The binder covers a patch of a transglutaminase-like domain-containing protein from a Poribacteria bacterium, where two helical stretches and their adjoining loops present leucines and a phenylalanine among arginines and glutamates. All structures and effects on binding described here come from computation, and only experiments could confirm them.

The target has the sequence: MREFLRETCFCDHSHPLIRSIVEEIFEGAGDEVEIAIRAFEWVRDQVLYRFDYWAVKASETARKRQGMCANKANLQVALLRAAGVPAGYHLMRIRKEVLKPVAEPTLYRLTRPVTLHVFCSVFLNGRWVSADATVDGRLYRAAYAGRPGWSYVKWDGSFDYEIDRSFVVEDLGIHADIDELLATPPRFLNDELLRRANLHIEQLLSGVGISL

The starting design, a minibinder of 63 residues, reads: MIEGMTPAELVRYARENIETIGISLLADILEKLFKTAKERGDKELYNQSDEIVKAKRDIMKLA

Structure prediction before any mutation:
């Protein structure tokens, strides 16, 4: 368990911004389960899903309030570890079809048929529980409501919160450190690609509106 | 920039520049090529466009 509390270069949970968020969101939490629920909810809904570079520290994702699966997982892990709760990176190889609702159509064609998904798992009551905080509520309503992929339900820490397993090709397990993965992103990632991908997400969200 | 180029010209441009072409420009080209192939029922153009996708994917490592 010690390795699942460790600070790394990208999981920089001693950074003042991370500590400030920890103090704010975990104030008055009575146990590790409540901490895990609060971290999950905060990352899911206060950190918007957007494509981003991989080599991004947890503190920078926190500052941006946006990121992709690996960025959001890294921030969630950082928040939990800073609060003394063991957390790790759960890696899965997934069919790209689960991303179709959010992917710009031509970039989707360019995506490999099987791609990597990263999310947070947390150690609670003697077992690992999946806490996939990737898809925020607005994105869920715009892209996944009525479609297989991600759910949007209340999580109480007692069940695995994951993508629909029909999209999972291989479960690669829980890792304490993914810095090497984050440090070696595809070389084609650049501002132009990210802008095109994120413009598509913005267009999806504008179609939902704030009608409520 | 791709206005006025024929499908054959677009295929050749993408092939010749596959290693250096920006993803957004390539996405614009591919969008036009696949739309044209569908509208015309042009299986050869579809196959050429799909081969460009596969070639760029091999150059790129999208997770």
């Amino acid at each position: 368990m010690r390795e699942f509390l460790r600070e790394t270069c990208f999981c920089d949970h001693s950074h003042p911004l991370i500590r400030s968020i920890v103090e704010e969101i975990f104030e008055g939490a009575g146990d590790e389960v409540e901490i895990a629920i609060r971290a999950f909810e905060w990352v899911r809904d206060q950190v918007l899903y957007r494509f981003d570079y991989w080599a991004v520290k947890a503190s920078e994702t926190a500052r941006k309030r946006q990121g992709m699966c690996a960025n959001k997982a890294n921030l969630q892990v950082a928040l939990l570890r800073a609060a003394g709760v063991p957390a790790g990176y759960h890696l899965m190889r997934i069919r790209k079809e689960v991303l179709k609702p959010v992917a710009e159509p031509t970039l989707y064609r360019l995506t490999r048929p099987v791609t990597l998904h990263v999310f947070c798992s947390v150690f609670l009551n003697g077992r690992w529980v999946s806490a996939d905080a990737t898809v925020d509520g607005r994105l869920y309503r715009a892209a996944y409501a009525g479609r297989p992929g991600w759910s949007y339900v209340k999580w109480d820490g007692s069940f695995d919160y994951e993508i629909d397993r029909s999209f999972v090709v291989e479960d690669l397990g829980i890792h304490a450190d993914i810095d090497e993965l984050l440090a070696t992103p595809p070389r084609f990632l650049n501002d132009e690609l990210l802008r095109r991908a994120n413009l598509h997400i913005e267009q999806l969200l504008s179609g939902v509106g704030i009608s409520l | 920039m791709i206005e006025g180029m024929t499908p054959a010209e677009l295929v050749r441009y993408a092939r010749e520049n596959i290693e250096t072409i920006g993803i957004s420009l390539l996405a614009d080209i591919l969008e036009k090529l696949f739309k044209t192939a569908k509208e015309r029922g042009d299986k050869e153009l579809y196959n050429q466009s799909d081969e460009i996708v596969k070639a760029k994917r091999d150059i790129m490592k999208l997770a």

The binder's second helix sets Ile23, Ser24, Ala27, Leu30 and Phe34 against the target, and its Asp28 forms a salt bridge with target Arg196. From the third helix, Val53, Lys56, Arg57 and Met60 gather around target Leu110, while Met60 and Leu62 reach target Phe188. Each candidate carries one swap and is compared with the parent, the best design up to that point, initially the starting design.

With leucine in place of Val53, predicted affinity falls. The parent's valine rests against target Arg109 and Leu110. Leucine is also hydrophobic, but it is longer and branches farther from the backbone, so it may fit this spot less well. The candidate cannot be placed reliably on the target, which leaves its contacts unknown.

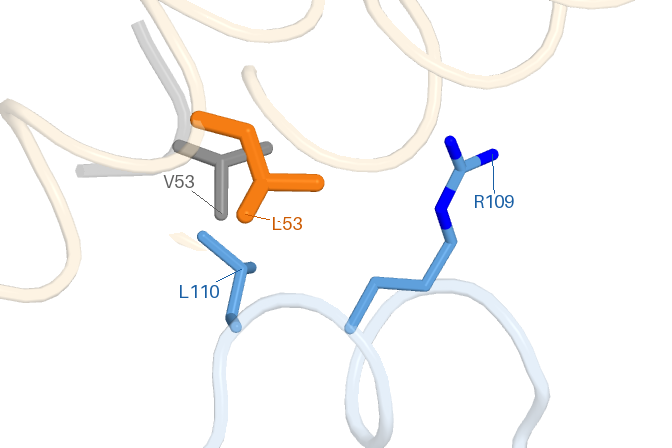
Leucine in place of Val53 near Arg109 and Leu110, with the old side chain gray, the new one orange and the target's residues blue. Only one of the repeated predictions is pictured each time, with dashes for its possible hydrogen bonds; only those that persist from model to model count as bonds in the text.

Leucine in place of Phe34 lowers predicted affinity. The phenylalanine lies against target Arg109, and an aromatic face can suit the flat, charged end of an arginine. Leucine has no such face, although without a dependable model of the complex this explanation is an inference.

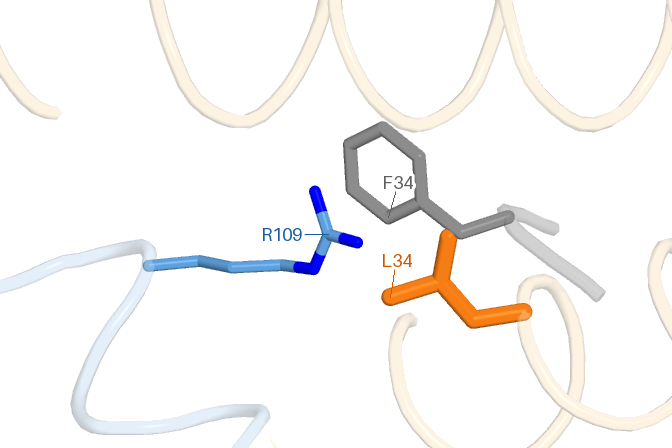
Leucine in place of Phe34, shown with target Arg109.

Predicted affinity also falls with tryptophan in place of Phe34. An aromatic ring is still available to target Arg109, so aromatic character alone seems insufficient, and size or shape may matter too. How this candidate sits on the target is uncertain.

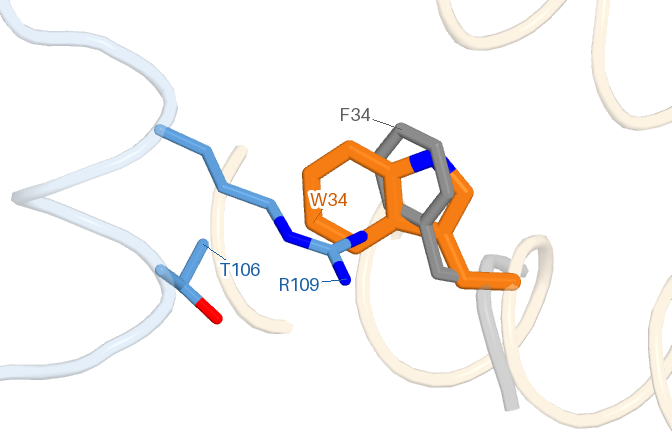
Tryptophan in place of Phe34, beside target Thr106 and Arg109.

Serine in place of Ala27 brings a fall in predicted affinity. The alanine's methyl group nestles against target Thr106 and Arg196. A hydroxyl in such close quarters could lose its water without finding a hydrogen-bond partner, but no trustworthy binding arrangement emerges to test the idea.

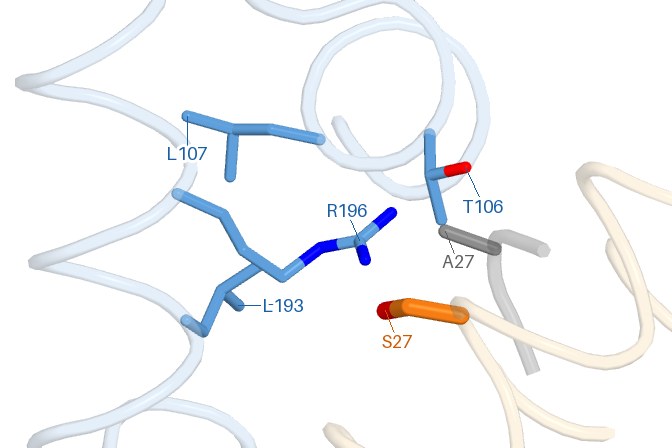
Serine in place of Ala27, among target Thr106, Leu107, Leu193 and Arg196.

When methionine stands in place of Val53, predicted affinity falls sharply, and the binder's position is again unresolved. Both longer hydrophobic side chains fare worse than valine, suggesting that the space beside target Arg109 and Leu110 suits a compact residue.

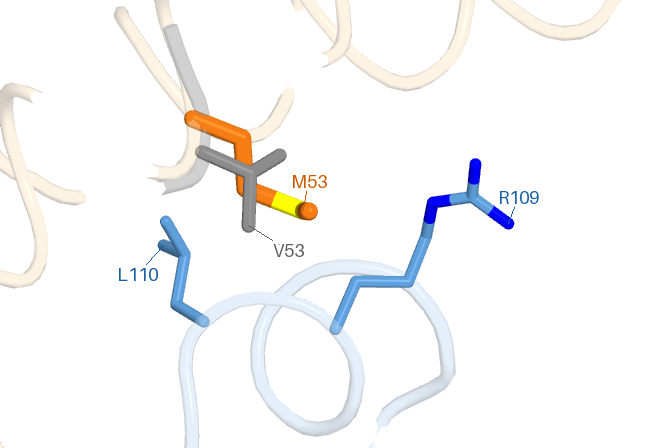
Methionine in place of Val53, next to target Arg109 and Leu110.

Glutamate in place of Arg57 makes predicted affinity fall. The arginine lies near target Lys96, a like charge, so reversal might seem helpful. It also leans on target Leu110, however, and that contact from a long side chain may outweigh the repulsion. The modelled complex is too uncertain to show what the glutamate does.

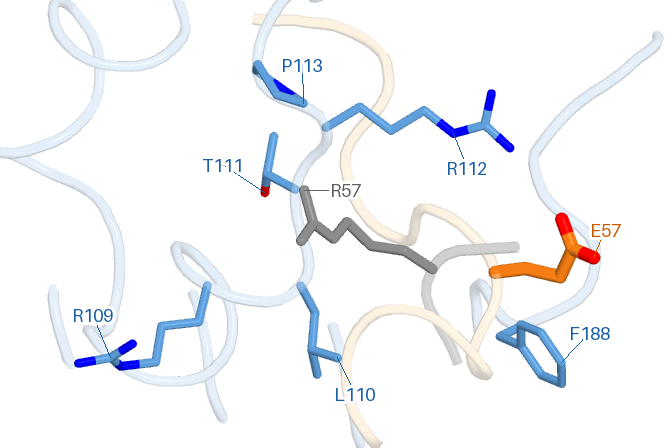
Glutamate in place of Arg57, with target Arg109 through Pro113 and Phe188.

For asparagine in place of Phe34, predicted affinity is lower than the parent's. A short amide offers much less surface to target Arg109 than the ring does, a plausible cause, though no reliable placement supports it.

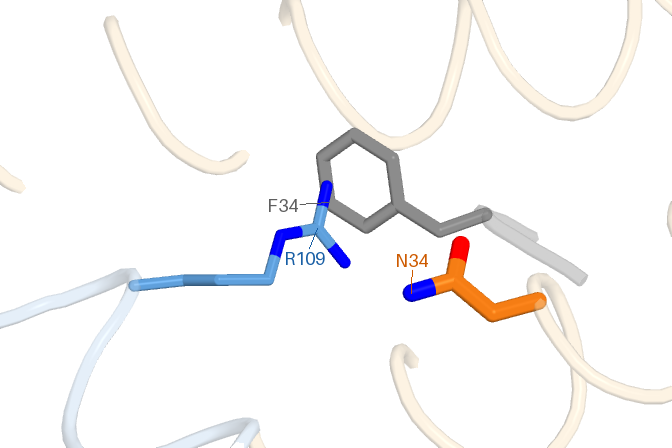
Asparagine in place of Phe34, near target Arg109.

With glutamine in place of Ala63, predicted affinity rises, and this candidate becomes the parent. The alanine, at the end of the binder's chain, only grazes target Trp54, Thr115, Leu116 and Pro186. The glutamine just brushes target Arg112, while binder Met60 loses its backbone hydrogen bond to that arginine. A polar residue is reasonable at an exposed terminus, but these contacts do not explain the gain.

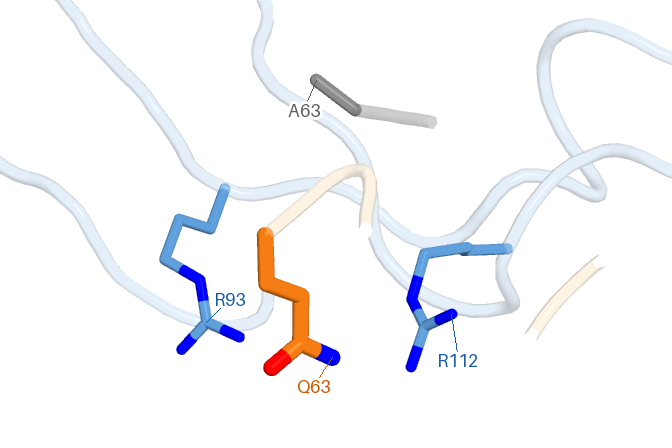
Glutamine in place of Ala63, with target Arg93 and Arg112 and the old binder overlaid on the new pose.

Leucine in place of Tyr46 produces a steep fall in predicted affinity, and no credible bound arrangement. The tyrosine, in the third helix, makes only glancing contact with target Arg109, too little to account for so large a loss. It may instead help to hold the binder's own helices in position.

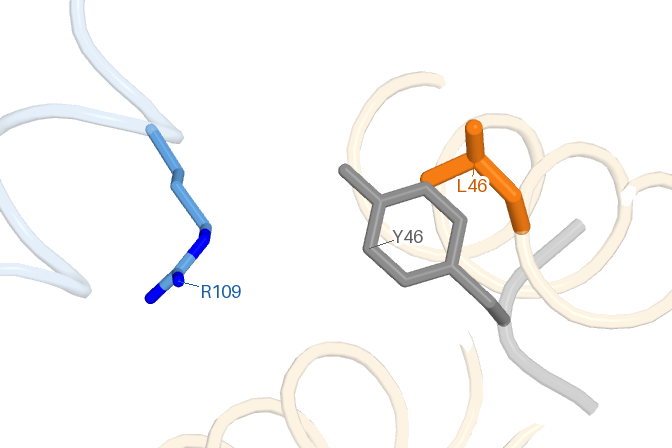
Leucine in place of Tyr46, alongside target Arg109.

Predicted affinity falls with tryptophan in place of Gln63. Where the glutamine hardly meets target Arg112, the new ring settles against target Trp54 and Pro186, but binder Ile23 loses the contact it has with target Phe188 in the parent. One reading is that the bulky terminus gains its hold at the expense of the more central fit.

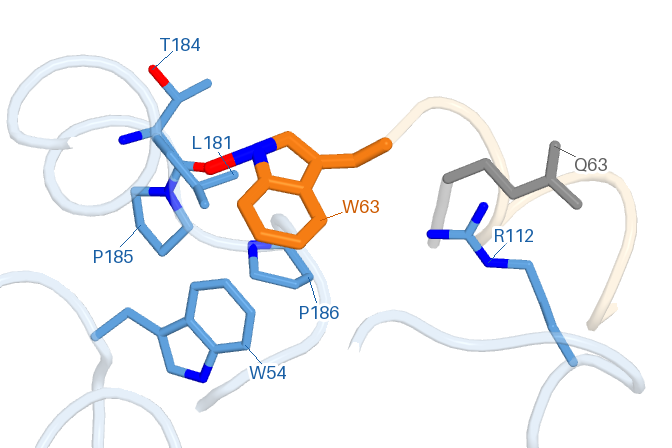
Tryptophan in place of Gln63, near target Trp54, Arg112 and Pro186, with the old binder overlaid on the new pose.

Tryptophan in place of Asp28 sends predicted affinity far below the parent's. The aspartate forms a salt bridge with target Arg196, which a bulky, uncharged ring cannot reproduce. The candidate's placement is unreliable, but the result is consistent with that charge pair being an important anchor.

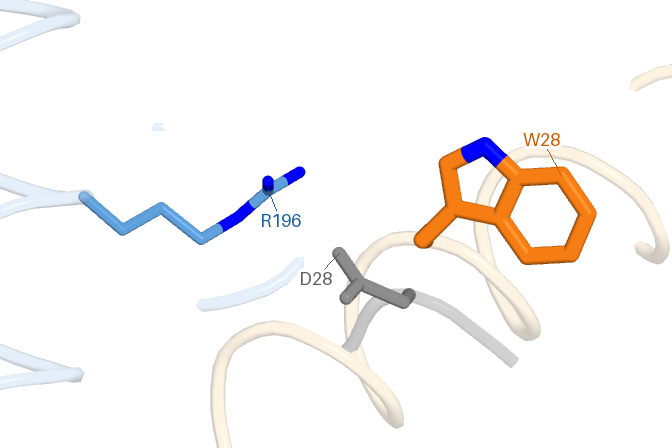
Tryptophan in place of Asp28, shown with target Arg196.

Tryptophan in place of Lys61 raises predicted affinity, and the swap joins Gln63 in the parent. The lysine scarcely reaches target Arg112, whose charge it shares, whereas the tryptophan lies against Arg112, Pro186 and Phe188. A broad ring suits arginine, proline and aromatic neighbors alike, which probably underlies the gain. Binder Arg57 also picks up contact with Arg112 and a hydrogen bond to the backbone of target Arg109, although binder Val53 slips away from target Leu110.

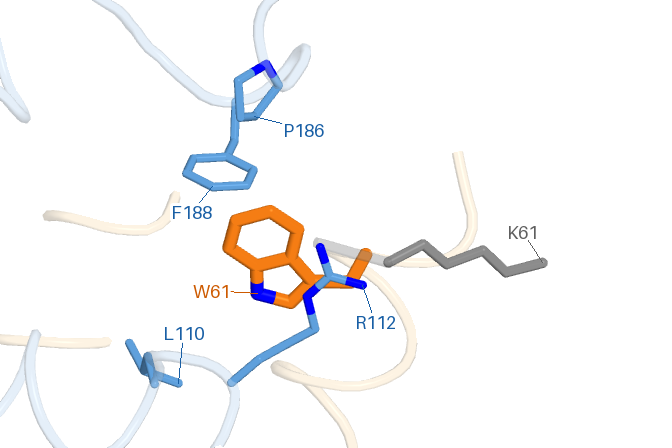
Tryptophan in place of Lys61, among target Leu110, Arg112, Pro186 and Phe188.

Given methionine in place of Ile23, predicted affinity falls. The isoleucine sits snugly against target Phe188 and Leu193, while the methionine only skims these two and Leu110. The branched, stiffer side chain appears to fill this hydrophobic spot better than a slender, flexible one.

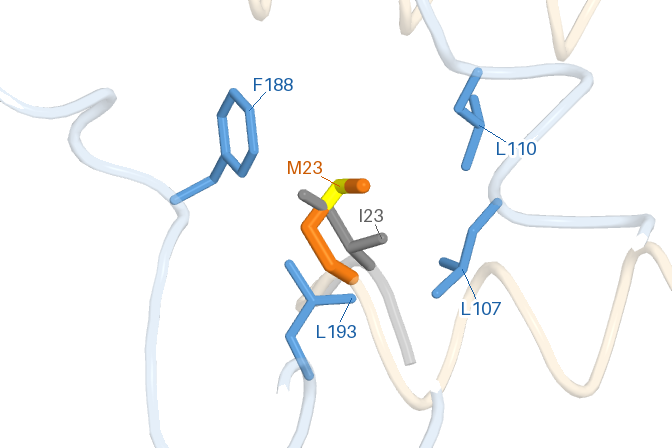
Methionine in place of Ile23, surrounded by target Leu107, Leu110, Phe188 and Leu193.

Glutamate in place of Phe34 reduces predicted affinity. The ring's contact with target Arg109 gives way to a salt bridge, and binder Asp50 forms another with the same arginine. The backbones of binder Ile23 and Ser24 gain hydrogen bonds to target Glu192. Yet close nonpolar contact is lost between Ile23 and target Phe188, Ser24 and Glu192, and binder Ala27 and target Arg196. The second helix seems to shift, and exposed polar bonds may not repay the looser fit.

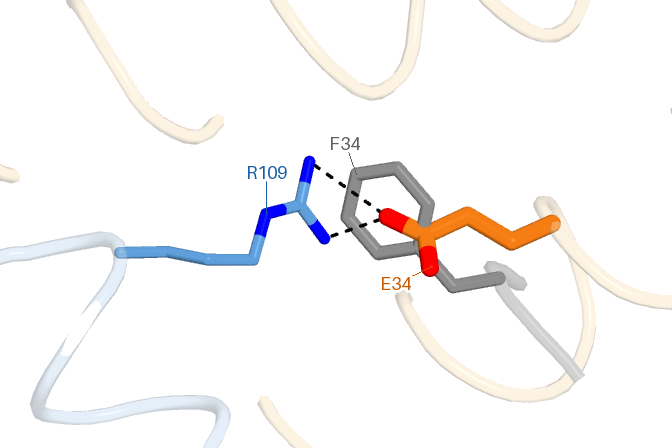
Glutamate in place of Phe34, beside target Arg109.

With tyrosine in place of Lys56, predicted affinity falls a long way. Both side chains rest on target Leu110, so the differences lie elsewhere. Binder Ile23 leaves target Phe188 for Leu107 and Leu110 and gains a backbone hydrogen bond to Glu192. Binder Ser24 loses its own hydrogen bond to Glu192, and binder Arg57 parts from target Thr111. The ring may be too wide here, forcing its neighbors into a poorer arrangement.

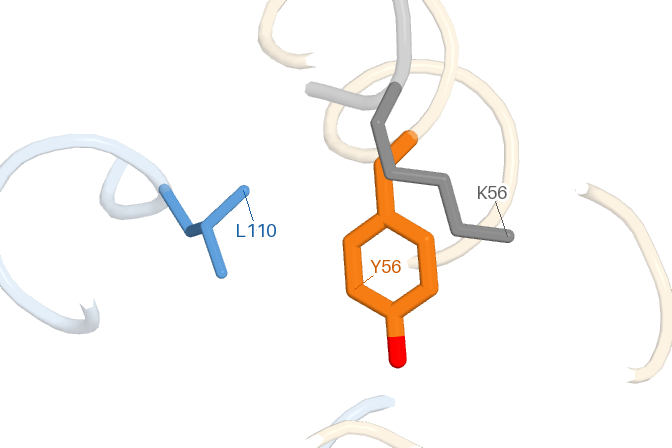
Tyrosine in place of Lys56, next to target Leu110.

Tryptophan in place of Phe34, now in a parent carrying Trp61 and Gln63, causes a large fall in predicted affinity. Despite its size, the tryptophan makes only faint contact with target Arg109, where phenylalanine lies close. Binder Ser49 gains a hydrogen bond to Arg109 and binder Val53 returns to target Leu110, evidently without compensating. Taken together, the swaps at this position suggest that phenylalanine's particular shape matters.

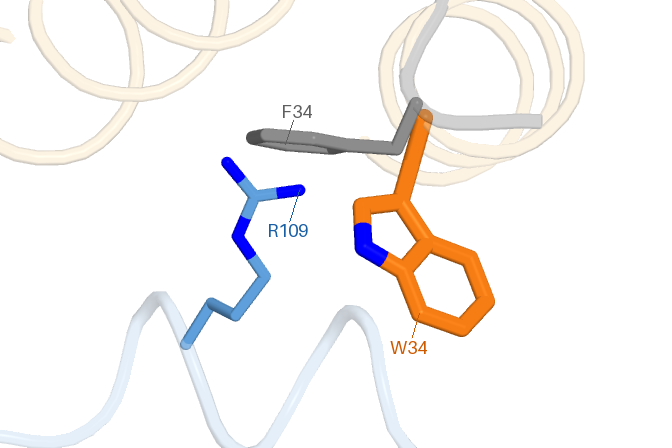
Tryptophan in place of Phe34 in the updated parent, with target Arg109.

With valine in place of Ser24, predicted affinity rises, and the swap is kept. The serine touches and hydrogen-bonds to target Glu192. Valine gives up the bond but retains the contact and extends it to target Leu193 and Arg196. Covering the leucine and the nonpolar stems of its charged neighbors is probably worth more than an exposed hydrogen bond. Binder Val53 also regains target Leu110, and binder Gln63 comes to rest against target Arg187.

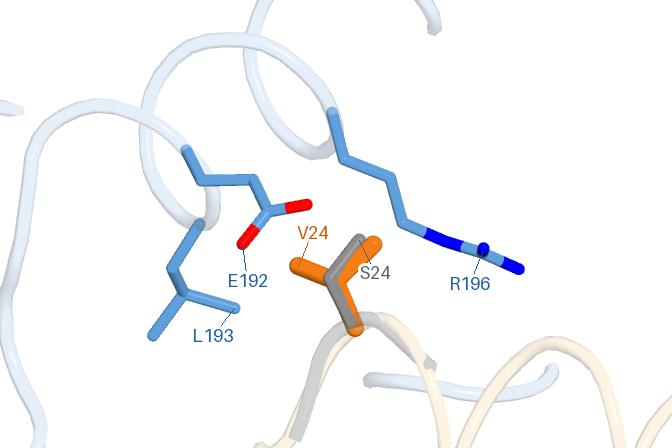
Valine in place of Ser24, among target Glu192, Leu193 and Arg196.

This candidate is the best design overall. It carries Val24, Trp61 and Gln63, its interface is modelled with confidence, and its predicted affinity is far above that of the starting design.

Its sequence is: MIEGMTPAELVRYARENIETIGIVLLADILEKLFKTAKERGDKELYNQSDEIVKAKRDIMWLQ

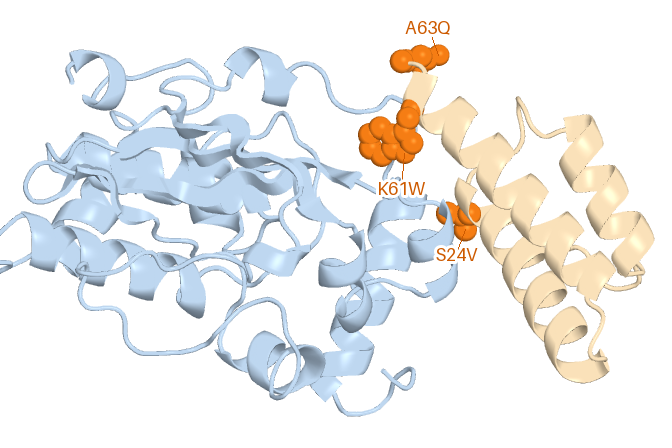
The whole final complex, with the target pale blue, the binder pale orange and the side chains that differ from the start as orange spheres.

Against this target, the predictions favor close nonpolar contact around Leu110, Phe188 and Leu193, extended over the flanking arginines. On the binder's second helix, that means branched hydrophobic residues at positions 23 and 24, a small alanine at 27, and phenylalanine at 34 against target Arg109. An acidic residue at 28 pairs with target Arg196, as binder Glu31 also does in the final model, though it lies near the like-charged target Glu104.

On the third helix, the predictions favor a compact valine at 53 and the long, flexible Lys56 and Arg57 over target Leu110, with tryptophan at 61 spanning target Arg112, Pro186 and Phe188. Binder Tyr46 is best retained despite its slight contact, and the terminus suits glutamine, which ends up hydrogen-bonded to target Arg187. Binder Leu30 and Met60 contribute contacts but remain untested.

The predictions disfavor longer side chains at 53, large rings at 28, 56 and 63, a hydroxyl at 27, charge reversal at 57 and every replacement tried at 34. They also caution against swaps that draw binder Ile23 away from target Phe188, since predicted affinity falls in each such candidate even when new contacts form elsewhere.